Shaping a nanobody for a Streptomyces ATPase domain protein

An arginine on one of the target's helices is the landmark of this site, offering a positive charge beside a strip of nonpolar side chains. The target is a histidine kinase/HSP90-like ATPase domain-containing protein from Streptomyces, possibly just one domain of it, and the binder is a 126-residue nanobody. All structures and binding effects here are computed, so they are plausible estimates and not measurements.

Target sequence: MTFAPLALPPPPAALTLERRLTIRSLLPPRDAQAARIQALTCMATFGWPDPLGLAVATVDHLVRNASQFGRCADKEIGLRIARTEADDLLIDVTDHNPEFPSFEQAAAGFLGKGLWRIAQYGGVVSWHPHECGLGKTVRAVLRGDRS

Starting nanobody: QVQLVESGGGLVQAGGSLRLSCAASGNIFNIYVMGWYRQTPGSQRELVATILFNRDTGAGNTNYVDSVKGRFTISGDNAKNTVYLQMSSLKPEDTAVYYCNLLDANLDRFEVYSYWGQGTQVTVSS

The predicted pose of the binder on its target:
Amino acid sequence: MTFAPLALPPPPAALTLERRLTIRSLLPPRDAQAARIQALTCMATFGWPDPLGLAVATVDHLVRNASQFGRCADKEIGLRIARTEADDLLIDVTDHNPEFPSFEQAAAGFLGKGLWRIAQYGGVVSWHPHECGLGKTVRAVLRGDRS
Amino acid sequence: QVQLVESGGGLVQAGGSLRLSCAASGNIFNIYVMGWYRQTPGSQRELVATILFNRDTGAGNTNYVDSVKGRFTISGDNAKNTVYLQMSSLKPEDTAVYYCNLLDANLDRFEVYSYWGQGTQVTVSS
């Protein structure tokens, strides 16, 4: 492969709450705005206060990337937001492009700070292509407040 | 900054009804979520219902915990920054302190602020 070996995401954590949503893709700024509103609603439902705005920013960045690079024209972007038993927030964004050759550069901040910012606050970003070859999922796991 | 005042709690017999109100004051952004949570002694607060407000389009999406679906209705008056919880077919397990929450957001700046009321007691006798 011409990009870093695909790291398998950790097995899904046991979930306490989950929302699965779709966004009919139009334009990256509009799709990201729709995603931010959906994230706010999910955080209220999950009791996730988001004091740093990290969850809202993460949903914005992942959906904006899917809208821009995910071959989503006239298709739906998948968005899953979940709270785990370990008190983490799991964000999955699904698109229609099975490739992410620039992932390592994006995660390191060389293609903008979106994915890089997640790691600065202790989050983990990963991705995997779907077995059918028709798309991918990008996952962020954000830590909840812990003592 | 933002303050929330709940009212409408009290004592009611099983099968009865109550209407809770929560008025928000202060500077609130254009898109925010209001909701009701409840808490019994020794437990964490749990979600009851939420409603999305958009000042341009009015009250929007609602969500409920499964145990109250069909019995409780959340609604809002965007002009008064007020949320209501109509509680019907009340059961003894609905006994709790009910707290109003407002999750205010400047979504363009990724800013999220959470505010809580002082709570109102609801007691459902058998």
């Amino acid at each position: 492969m011409t990009f870093a070996p695909l790291a398998l995401p950790p097995p899904p954590a046991a979930l306490t709450l989950e929302r699965r949503l779709t966004i009919r893709s139009l334009l990256p700024p509009r799709d990201a705005q729709a995603a931010r509103i959906q994230a706010l609603t999910c955080m209220a439902t999950f009791g996730w206060p988001d004091p740093l705005g990290l969850a809202v920013a993460t949903v914005d960045h992942l959906v904006r990337n899917a809208s821009q690079f995910g071959r989503c024209a006239d298709k739906e972007i998948g968005l899953r937001i979940a709270r785990t038993e370990a008190d983490d927030l799991l964000i999955d964004v699904t698109d229609h492009n099975p490739e992410f050759p620039s992932f390592e550069q994006a995660a390191a901040g060389f293609l903008g700070k979106g994915l890089w910012r997640i790691a600065q606050y202790g989050g983990v970003v990963s991705w995997h292509p779907h077995e059918c070859g028709l798309g991918k999922t990008v996952r962020a796991v954000l830590r909840g407040d812990r003592s | 900054q933002v303050q929330l005042v709940e009212s409408g709690g009290g004592l009611v017999q099983a099968g009865g009804s109550l209407r809770l109100s929560c008025a928000a004051s202060g500077n609130i952004f254009n898109i925010y979520v209001m909701g009701w949570y409840r808490q019994t002694p020794g437990s964490q607060r749990e979600l009851v219902a939420t409603i999305l407000f958009n000042r341009d389009t009015g009250a929007g999406n609602t969500n409920y915990v499964d145990s109250v679906k069909g019995r409780f209705t959340i609604s809002g008056d965007n002009a008064k920054n007020t949320v209501y919880l109509q509680m019907s077919s009340l059961k003894p397990e609905d006994t709790a302190v009910y707290y109003c929450n407002l999750l205010d957001a400047n979504l363009d700046r990724f800013e999220v602020y959470s505010y809580w009321g002082q709570g109102t007691q609801v007691t459902v006798s058998s």

Numbering is sequential along each chain, with no antibody scheme. Binder positions 31 to 33 lie in CDR1, 50 to 54 in CDR2, and 103 to 114 in CDR3. Each step mutates the parent, the best design so far, which changes only when a variant beats it.

Problem. Would Ile31Met/Ala105Val/Leu107Met be a gain or a loss for binding?

Solution. A large predicted loss. In the parent, Ile31 touches target Ile37, Ala105 touches target Leu40, and Leu107 lies against target Arg36, Ile37 and Val56. The variant cannot be placed reliably, so its contacts are unknown and no single mutation can be blamed.

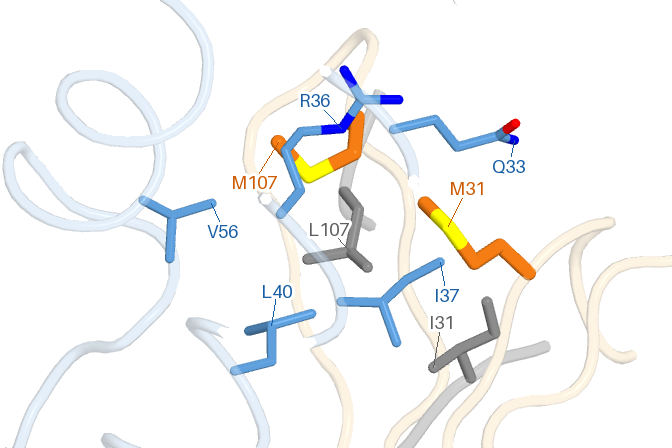
Binder Leu107Met and Ile31Met near target Arg36, Ile37, Leu40 and Val56, with old side chains gray, new ones orange and target residues blue. Only one of the repeated predictions is pictured each time, with dashes for its possible hydrogen bonds; only those that persist from model to model count as bonds in the text.

Problem. A binder must be at least as good as the parent. Does Leu107Tyr/Asp108Pro/Val112Ile clear that bar?

Solution. No, it is predicted to fall far short, with no dependable pose. Proline cannot keep Asp108's salt bridge to target Arg36, and both other mutations enlarge side chains already resting on target Val56. Any of these could contribute.

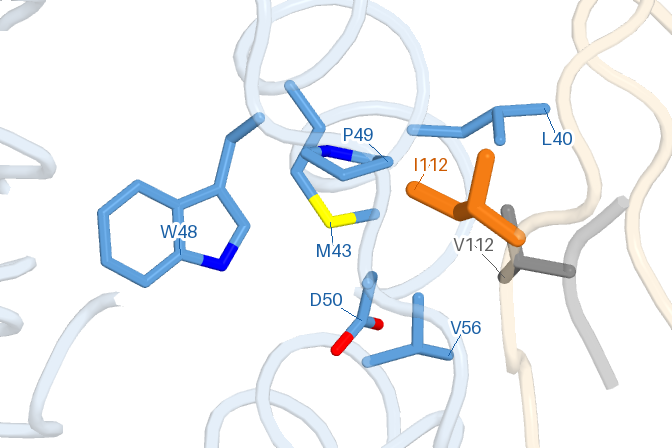
Binder Val112Ile, overlaid on the parent's pose, near target Asp50 and Val56.

Problem. Would Thr50Ser/Phe110Tyr/Ser114Arg be preferred over the parent for engaging the target?

Solution. Yes, it is predicted to bind better and becomes the parent. Tyr110 keeps phenylalanine's contacts with target Arg36, Ala57 and Asp60, adds Gly53, Val56 and His61, and hydrogen-bonds to Asp60, as suits a ring tipped with a hydroxyl. Arg114 reaches the backbone of target Trp48, whereas serine had no lasting contact. Ser50 gives up threonine's contact with target Ala44 and only grazes Thr45. The new hydrogen bonds plausibly help, but the mutations share the credit.

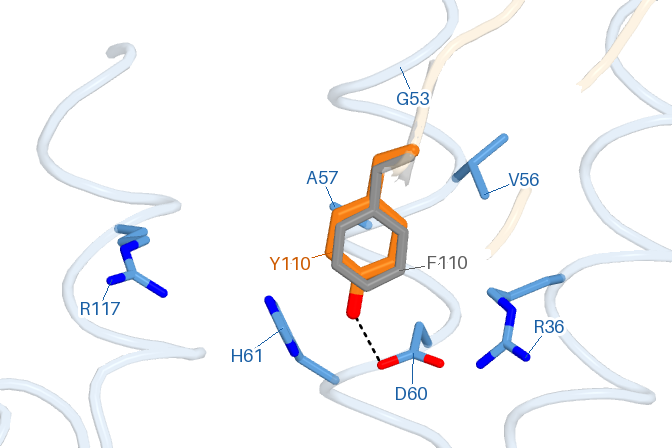
Binder Phe110Tyr among target Arg36, Gly53, Val56, Ala57, Asp60 and His61.

Problem. Could Tyr110Leu/Val112Ile give the binder a tighter hold?

Solution. No, the modelled hold is much looser. Leu110 retains only target Arg36 and Ala57, losing the ring's broad coverage and the hydrogen bond to Asp60. Ile112 adds target Val56 as binder Leu107 loses it, and Arg114 gains a salt bridge to target Asp50. These gains apparently cannot make up for the missing ring.

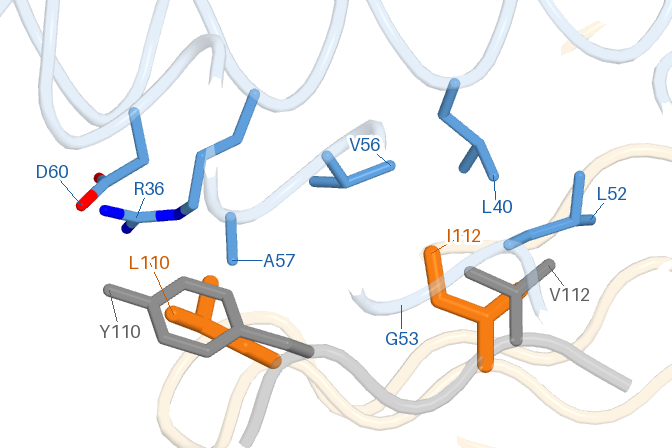
Binder Tyr110Leu and Val112Ile near target Arg36, Leu40, Val56, Ala57 and Asp60.

Problem. Would the binder bind better or worse after Ser50Thr/Leu103Val/Tyr110Arg?

Solution. Far worse, by prediction, and its placement is uncertain. Valine shortens Leu103, which rests on target Leu40 and Ala44. Arginine at 110 might pair with target Asp60, but it removes the ring and brings a positive charge near target Arg36. Restoring Thr50 further muddies the attribution.

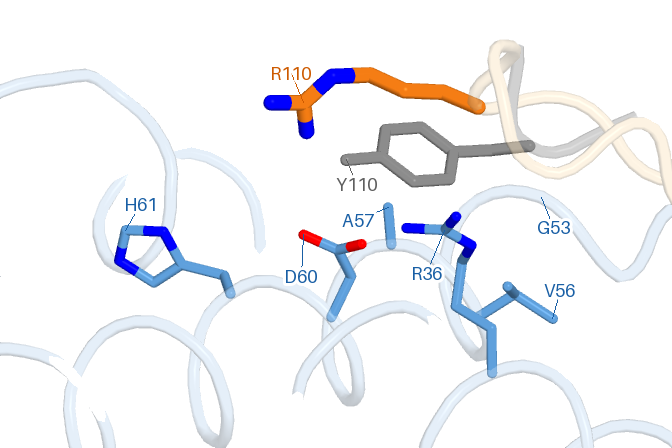
Binder Tyr110Arg near target Arg36, Val56, Asp60 and His61.

Problem. Is Ala105Gly a gain or a loss for binding?

Solution. A predicted gain, and it is carried forward. Alanine's methyl group touches target Leu40, while glycine makes no persistent contact, so the contacts do not explain the benefit. Glycine's backbone freedom may let CDR3 settle more comfortably.

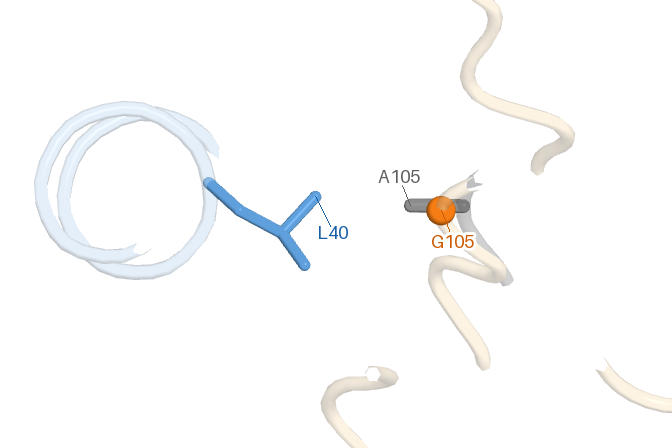
Binder Ala105Gly beside target Leu40.

Problem. Does Ile31Leu/Tyr32Val/Arg114Thr at least match the parent?

Solution. No, it is expected to bind far worse and has no trustworthy pose. The parent's Arg114 bonds to the backbone of target Trp48 and pairs with Asp50, and threonine lacks both its reach and its charge. The other mutations alter light CDR1 contacts with target Ile37 and Leu40 and may also matter.

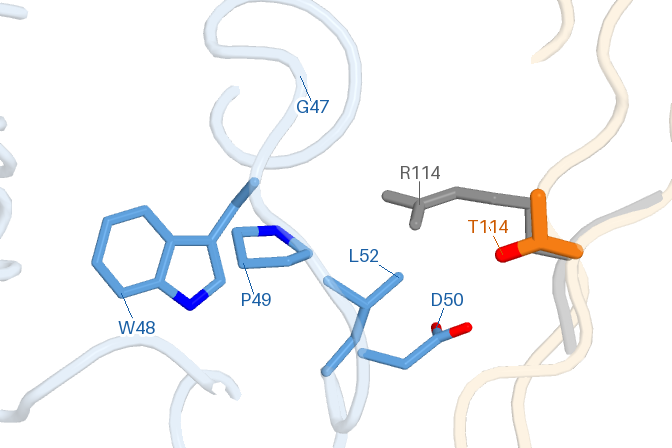
Binder Arg114Thr, overlaid on the parent's pose, near target Trp48 and Asp50.

Problem. Would Asn54Ser/Leu103Ile/Tyr110Arg be preferred over the parent?

Solution. No, the parent is predicted to bind far better, and the variant finds no clear position. Asn54 only brushes target Ile37, but Leu103 nestles among target Leu40, Ala44 and Leu52, where isoleucine's earlier branch may fit poorly. Tyr110's ring and hydroxyl are also gone again.

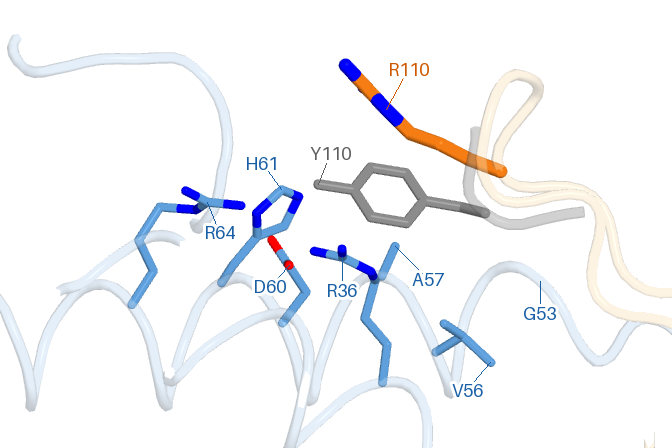
Binder Tyr110Arg, overlaid on the parent's pose, near target Arg36, Asp60 and His61.

Problem. Could Glu111Arg tighten the binder's hold?

Solution. No, the predicted hold is far looser, with no credible pose. Glu111 has no regular contact with the target, so the interface offers no explanation. Reversing its charge might disturb the shape or electrostatics of CDR3.

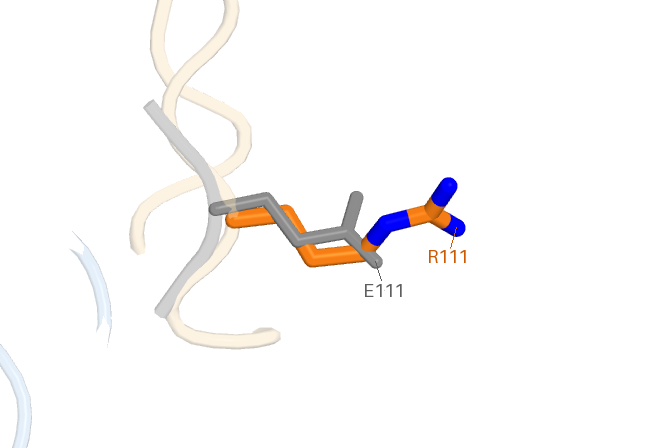
Binder Glu111Arg, with no target residue close enough to be drawn.

Problem. Is binding better or worse after Leu107Met alone?

Solution. Much worse in the prediction, which no longer settles on a pose. Leu107 fits against target Arg36, Ile37, Leu40 and Val56, and its backbone hydrogen-bonds to Arg36. Methionine is also nonpolar, but longer, unbranched and more flexible, so shape seems to matter here. This mutation may have contributed in step 1 too.

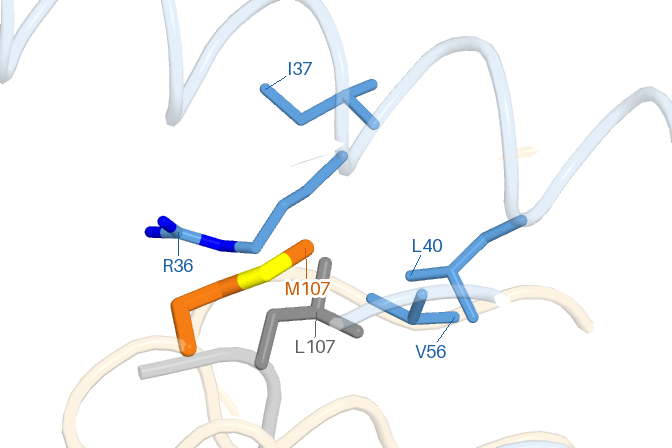
Binder Leu107Met among target Arg36, Ile37, Leu40 and Val56.

Problem. Would Leu52Asn/Leu103Trp be a gain or a loss?

Solution. A large computed loss, leaving the binding mode unresolved. Binder Leu52 covers target Ile37 and Thr41, a surface probably less suited to a polar amide. Tryptophan may crowd the space that Leu103 fills between target Leu40, Ala44 and Leu52. Either could be responsible.

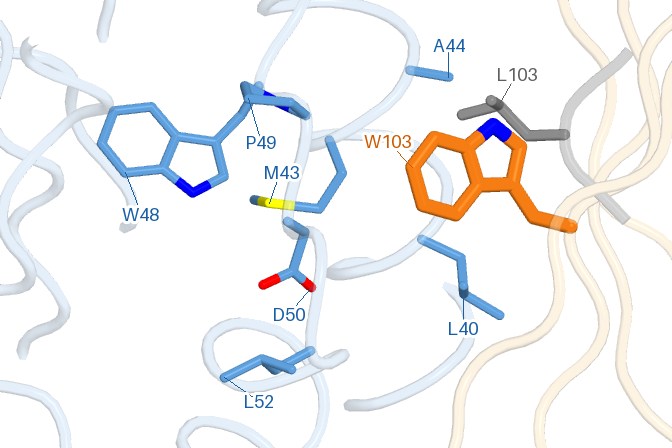
Binder Leu103Trp near target Leu40, Met43, Ala44 and Leu52.

Problem. With the parent as the bar, does Tyr32Phe/Asp104Asn clear it?

Solution. Yes, it is predicted to surpass the parent and replaces it. Either ring at 32 just skims target Leu40, and neither residue at 104 holds a contact. The changes appear elsewhere: binder Tyr37 meets target Gly47, Tyr110 regains Gly53, and Arg114 bonds to the backbone of Met43, while Val112 leaves Leu40. Removing a hydroxyl and a charge may help the loops settle, but the effect seems indirect and cannot be assigned to either mutation.

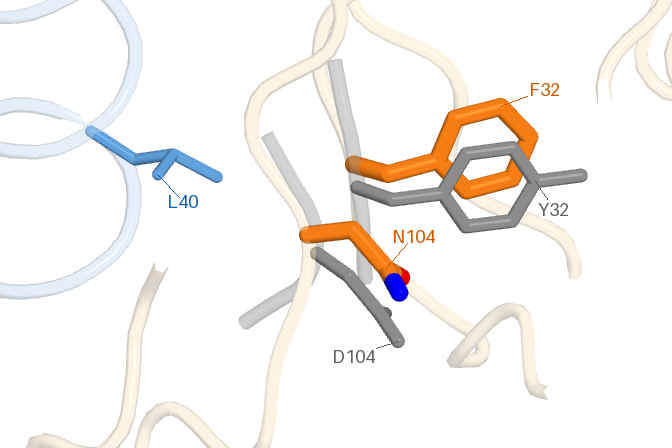
Binder Tyr32Phe and Asp104Asn, shown with target Leu40.

Problem. Would Val33Gly be preferred over the parent?

Solution. No, the parent is strongly favored in the prediction, and the variant has no reliable placement. Val33 sits against target Leu40, Thr41 and Ala44 on one helix face. Glycine probably leaves a gap there and may loosen the binder's backbone.

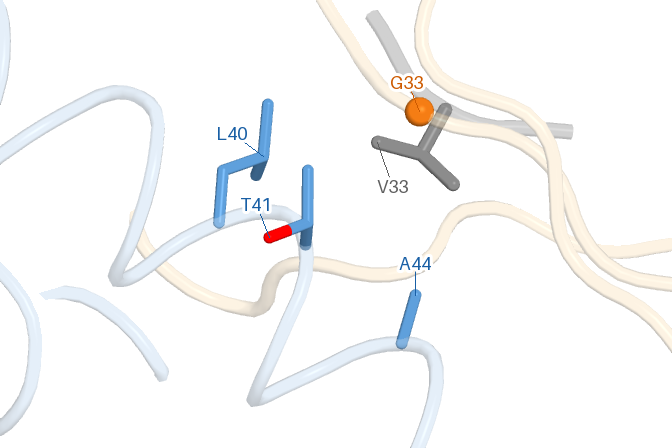
Binder Val33Gly, overlaid on the parent's pose, facing target Leu40, Thr41 and Ala44.

Problem. Could Val33Leu/Ser50Thr give a tighter hold?

Solution. No, the expected hold is looser. Leu33 touches the same target residues as valine, and Thr50 grazes target Ala44 instead of Thr45. Meanwhile, binder Tyr37, Leu52 and Leu107 lose their packing against target Gly47, Thr41 and Arg36, respectively. Extra bulk at one or both positions may nudge the binder off the helix.

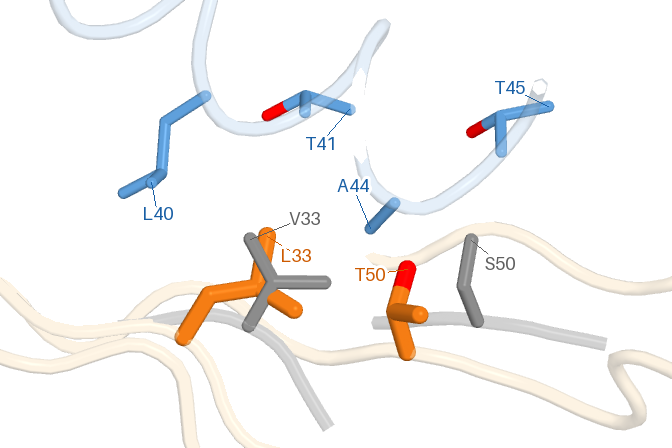
Binder Val33Leu and Ser50Thr beside target Leu40, Thr41, Ala44 and Thr45.

Problem. Would the binder do better or worse with Leu52Phe/Tyr113Gly?

Solution. Far worse, as modelled. Phe52 still touches target Ile37 and Thr41, while Gly113 loses tyrosine's faint contacts with target Asp50 and Leu52. Despite small gains nearby, binder Ile31, Leu103 and Tyr110 part from target Ile37, Leu52 and Gly53, respectively. The larger ring or a slacker CDR3 could be shifting the fit.

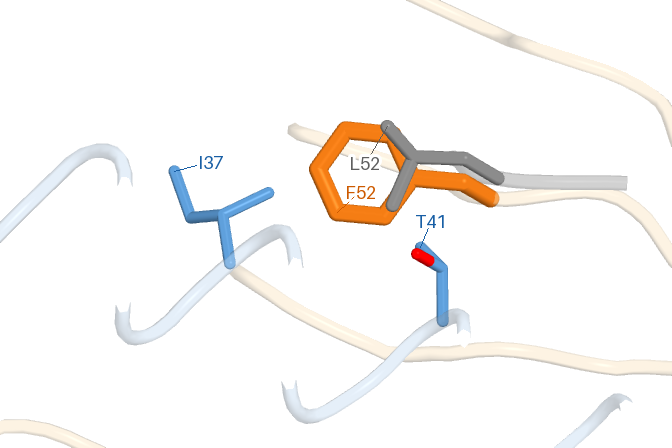
Binder Leu52Phe against target Ile37 and Thr41.

Problem. Is Phe32Trp/Tyr110Arg/Arg114Leu a gain or a loss?

Solution. A large predicted loss, without a convincing pose. Leucine cannot reproduce Arg114's hydrogen bonds to the backbone of target Met43 and Trp48, Tyr110's broad contact is removed, and Trp32 adds bulk near target Leu40. Arg110 again accompanies a poor result, though always alongside other mutations.

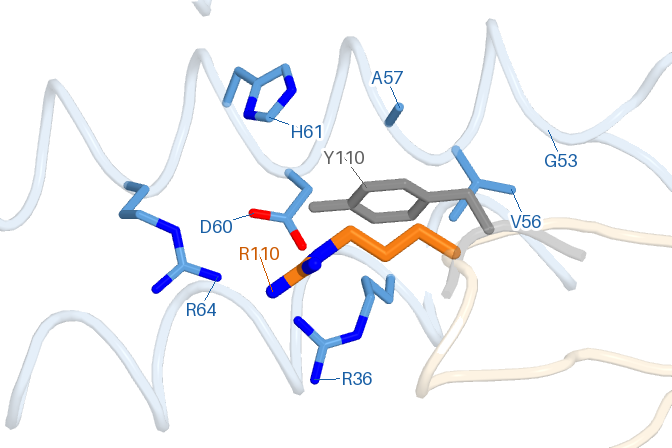
Binder Tyr110Arg, overlaid on the parent's pose, near target Arg36, Ala57 and Asp60.

Problem. Is Tyr110Phe/Arg114Asp at least as good as the parent?

Solution. No, it is predicted to fall far below, and its pose is undetermined. Phenylalanine lacks the hydroxyl that bonds to target Asp60, although the starting design accommodates it. Asp114 may therefore be the greater problem, since it replaces a long hydrogen-bond donor with a negative charge near target Asp50, but the two are not tested apart.

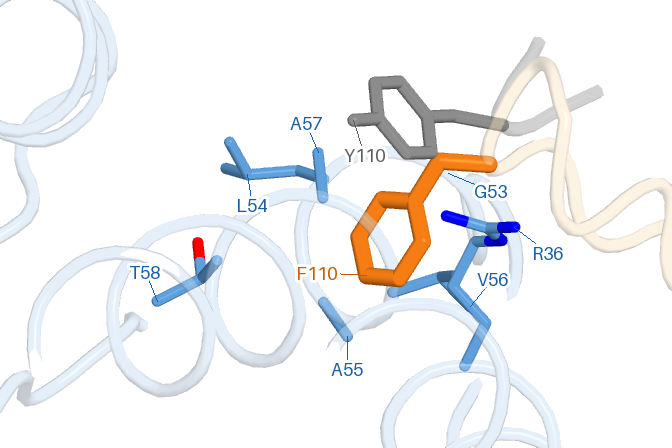
Binder Tyr110Phe, overlaid on the parent's pose, near target Arg36, Gly53, Val56 and Ala57.

The best design overall comes from step 12 and carries Tyr32Phe/Thr50Ser/Asp104Asn/Ala105Gly/Phe110Tyr/Ser114Arg. It is predicted to bind far better than the start, with a confidently modelled interface.

Final nanobody: QVQLVESGGGLVQAGGSLRLSCAASGNIFNIFVMGWYRQTPGSQRELVASILFNRDTGAGNTNYVDSVKGRFTISGDNAKNTVYLQMSSLKPEDTAVYYCNLLNGNLDRYEVYRYWGQGTQVTVSS

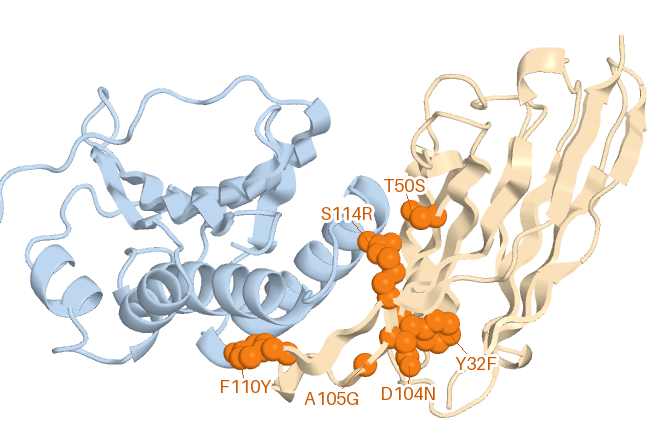
The whole final complex, with the target pale blue, the binder pale orange and side chains that differ from the start as orange spheres.

The predictions favor a binder that covers the target's Ile37, Leu40, Thr41 and Ala44 with moderately sized nonpolar side chains: Ile31, Val33, Leu52, Leu103 and Leu107. Single mutations support valine over glycine at 33, leucine over methionine at 107, and glycine over alanine at 105. Framework Tyr37 and Leu47 extend the contact to the end of that helix.

Around this strip, the favored design offers Asp108 to target Arg36, a tyrosine ring at 110 with a hydroxyl for target Asp60, and a long arginine at 114 for the backbone of target Met43 and Trp48, with Val112 resting on target Leu52. The predictions argue against reversing the charge of Glu111. Less certainly, because these changes come in combinations, they also discourage losing the ring at 110, replacing Arg114, and adding bulk or polarity against the nonpolar strip.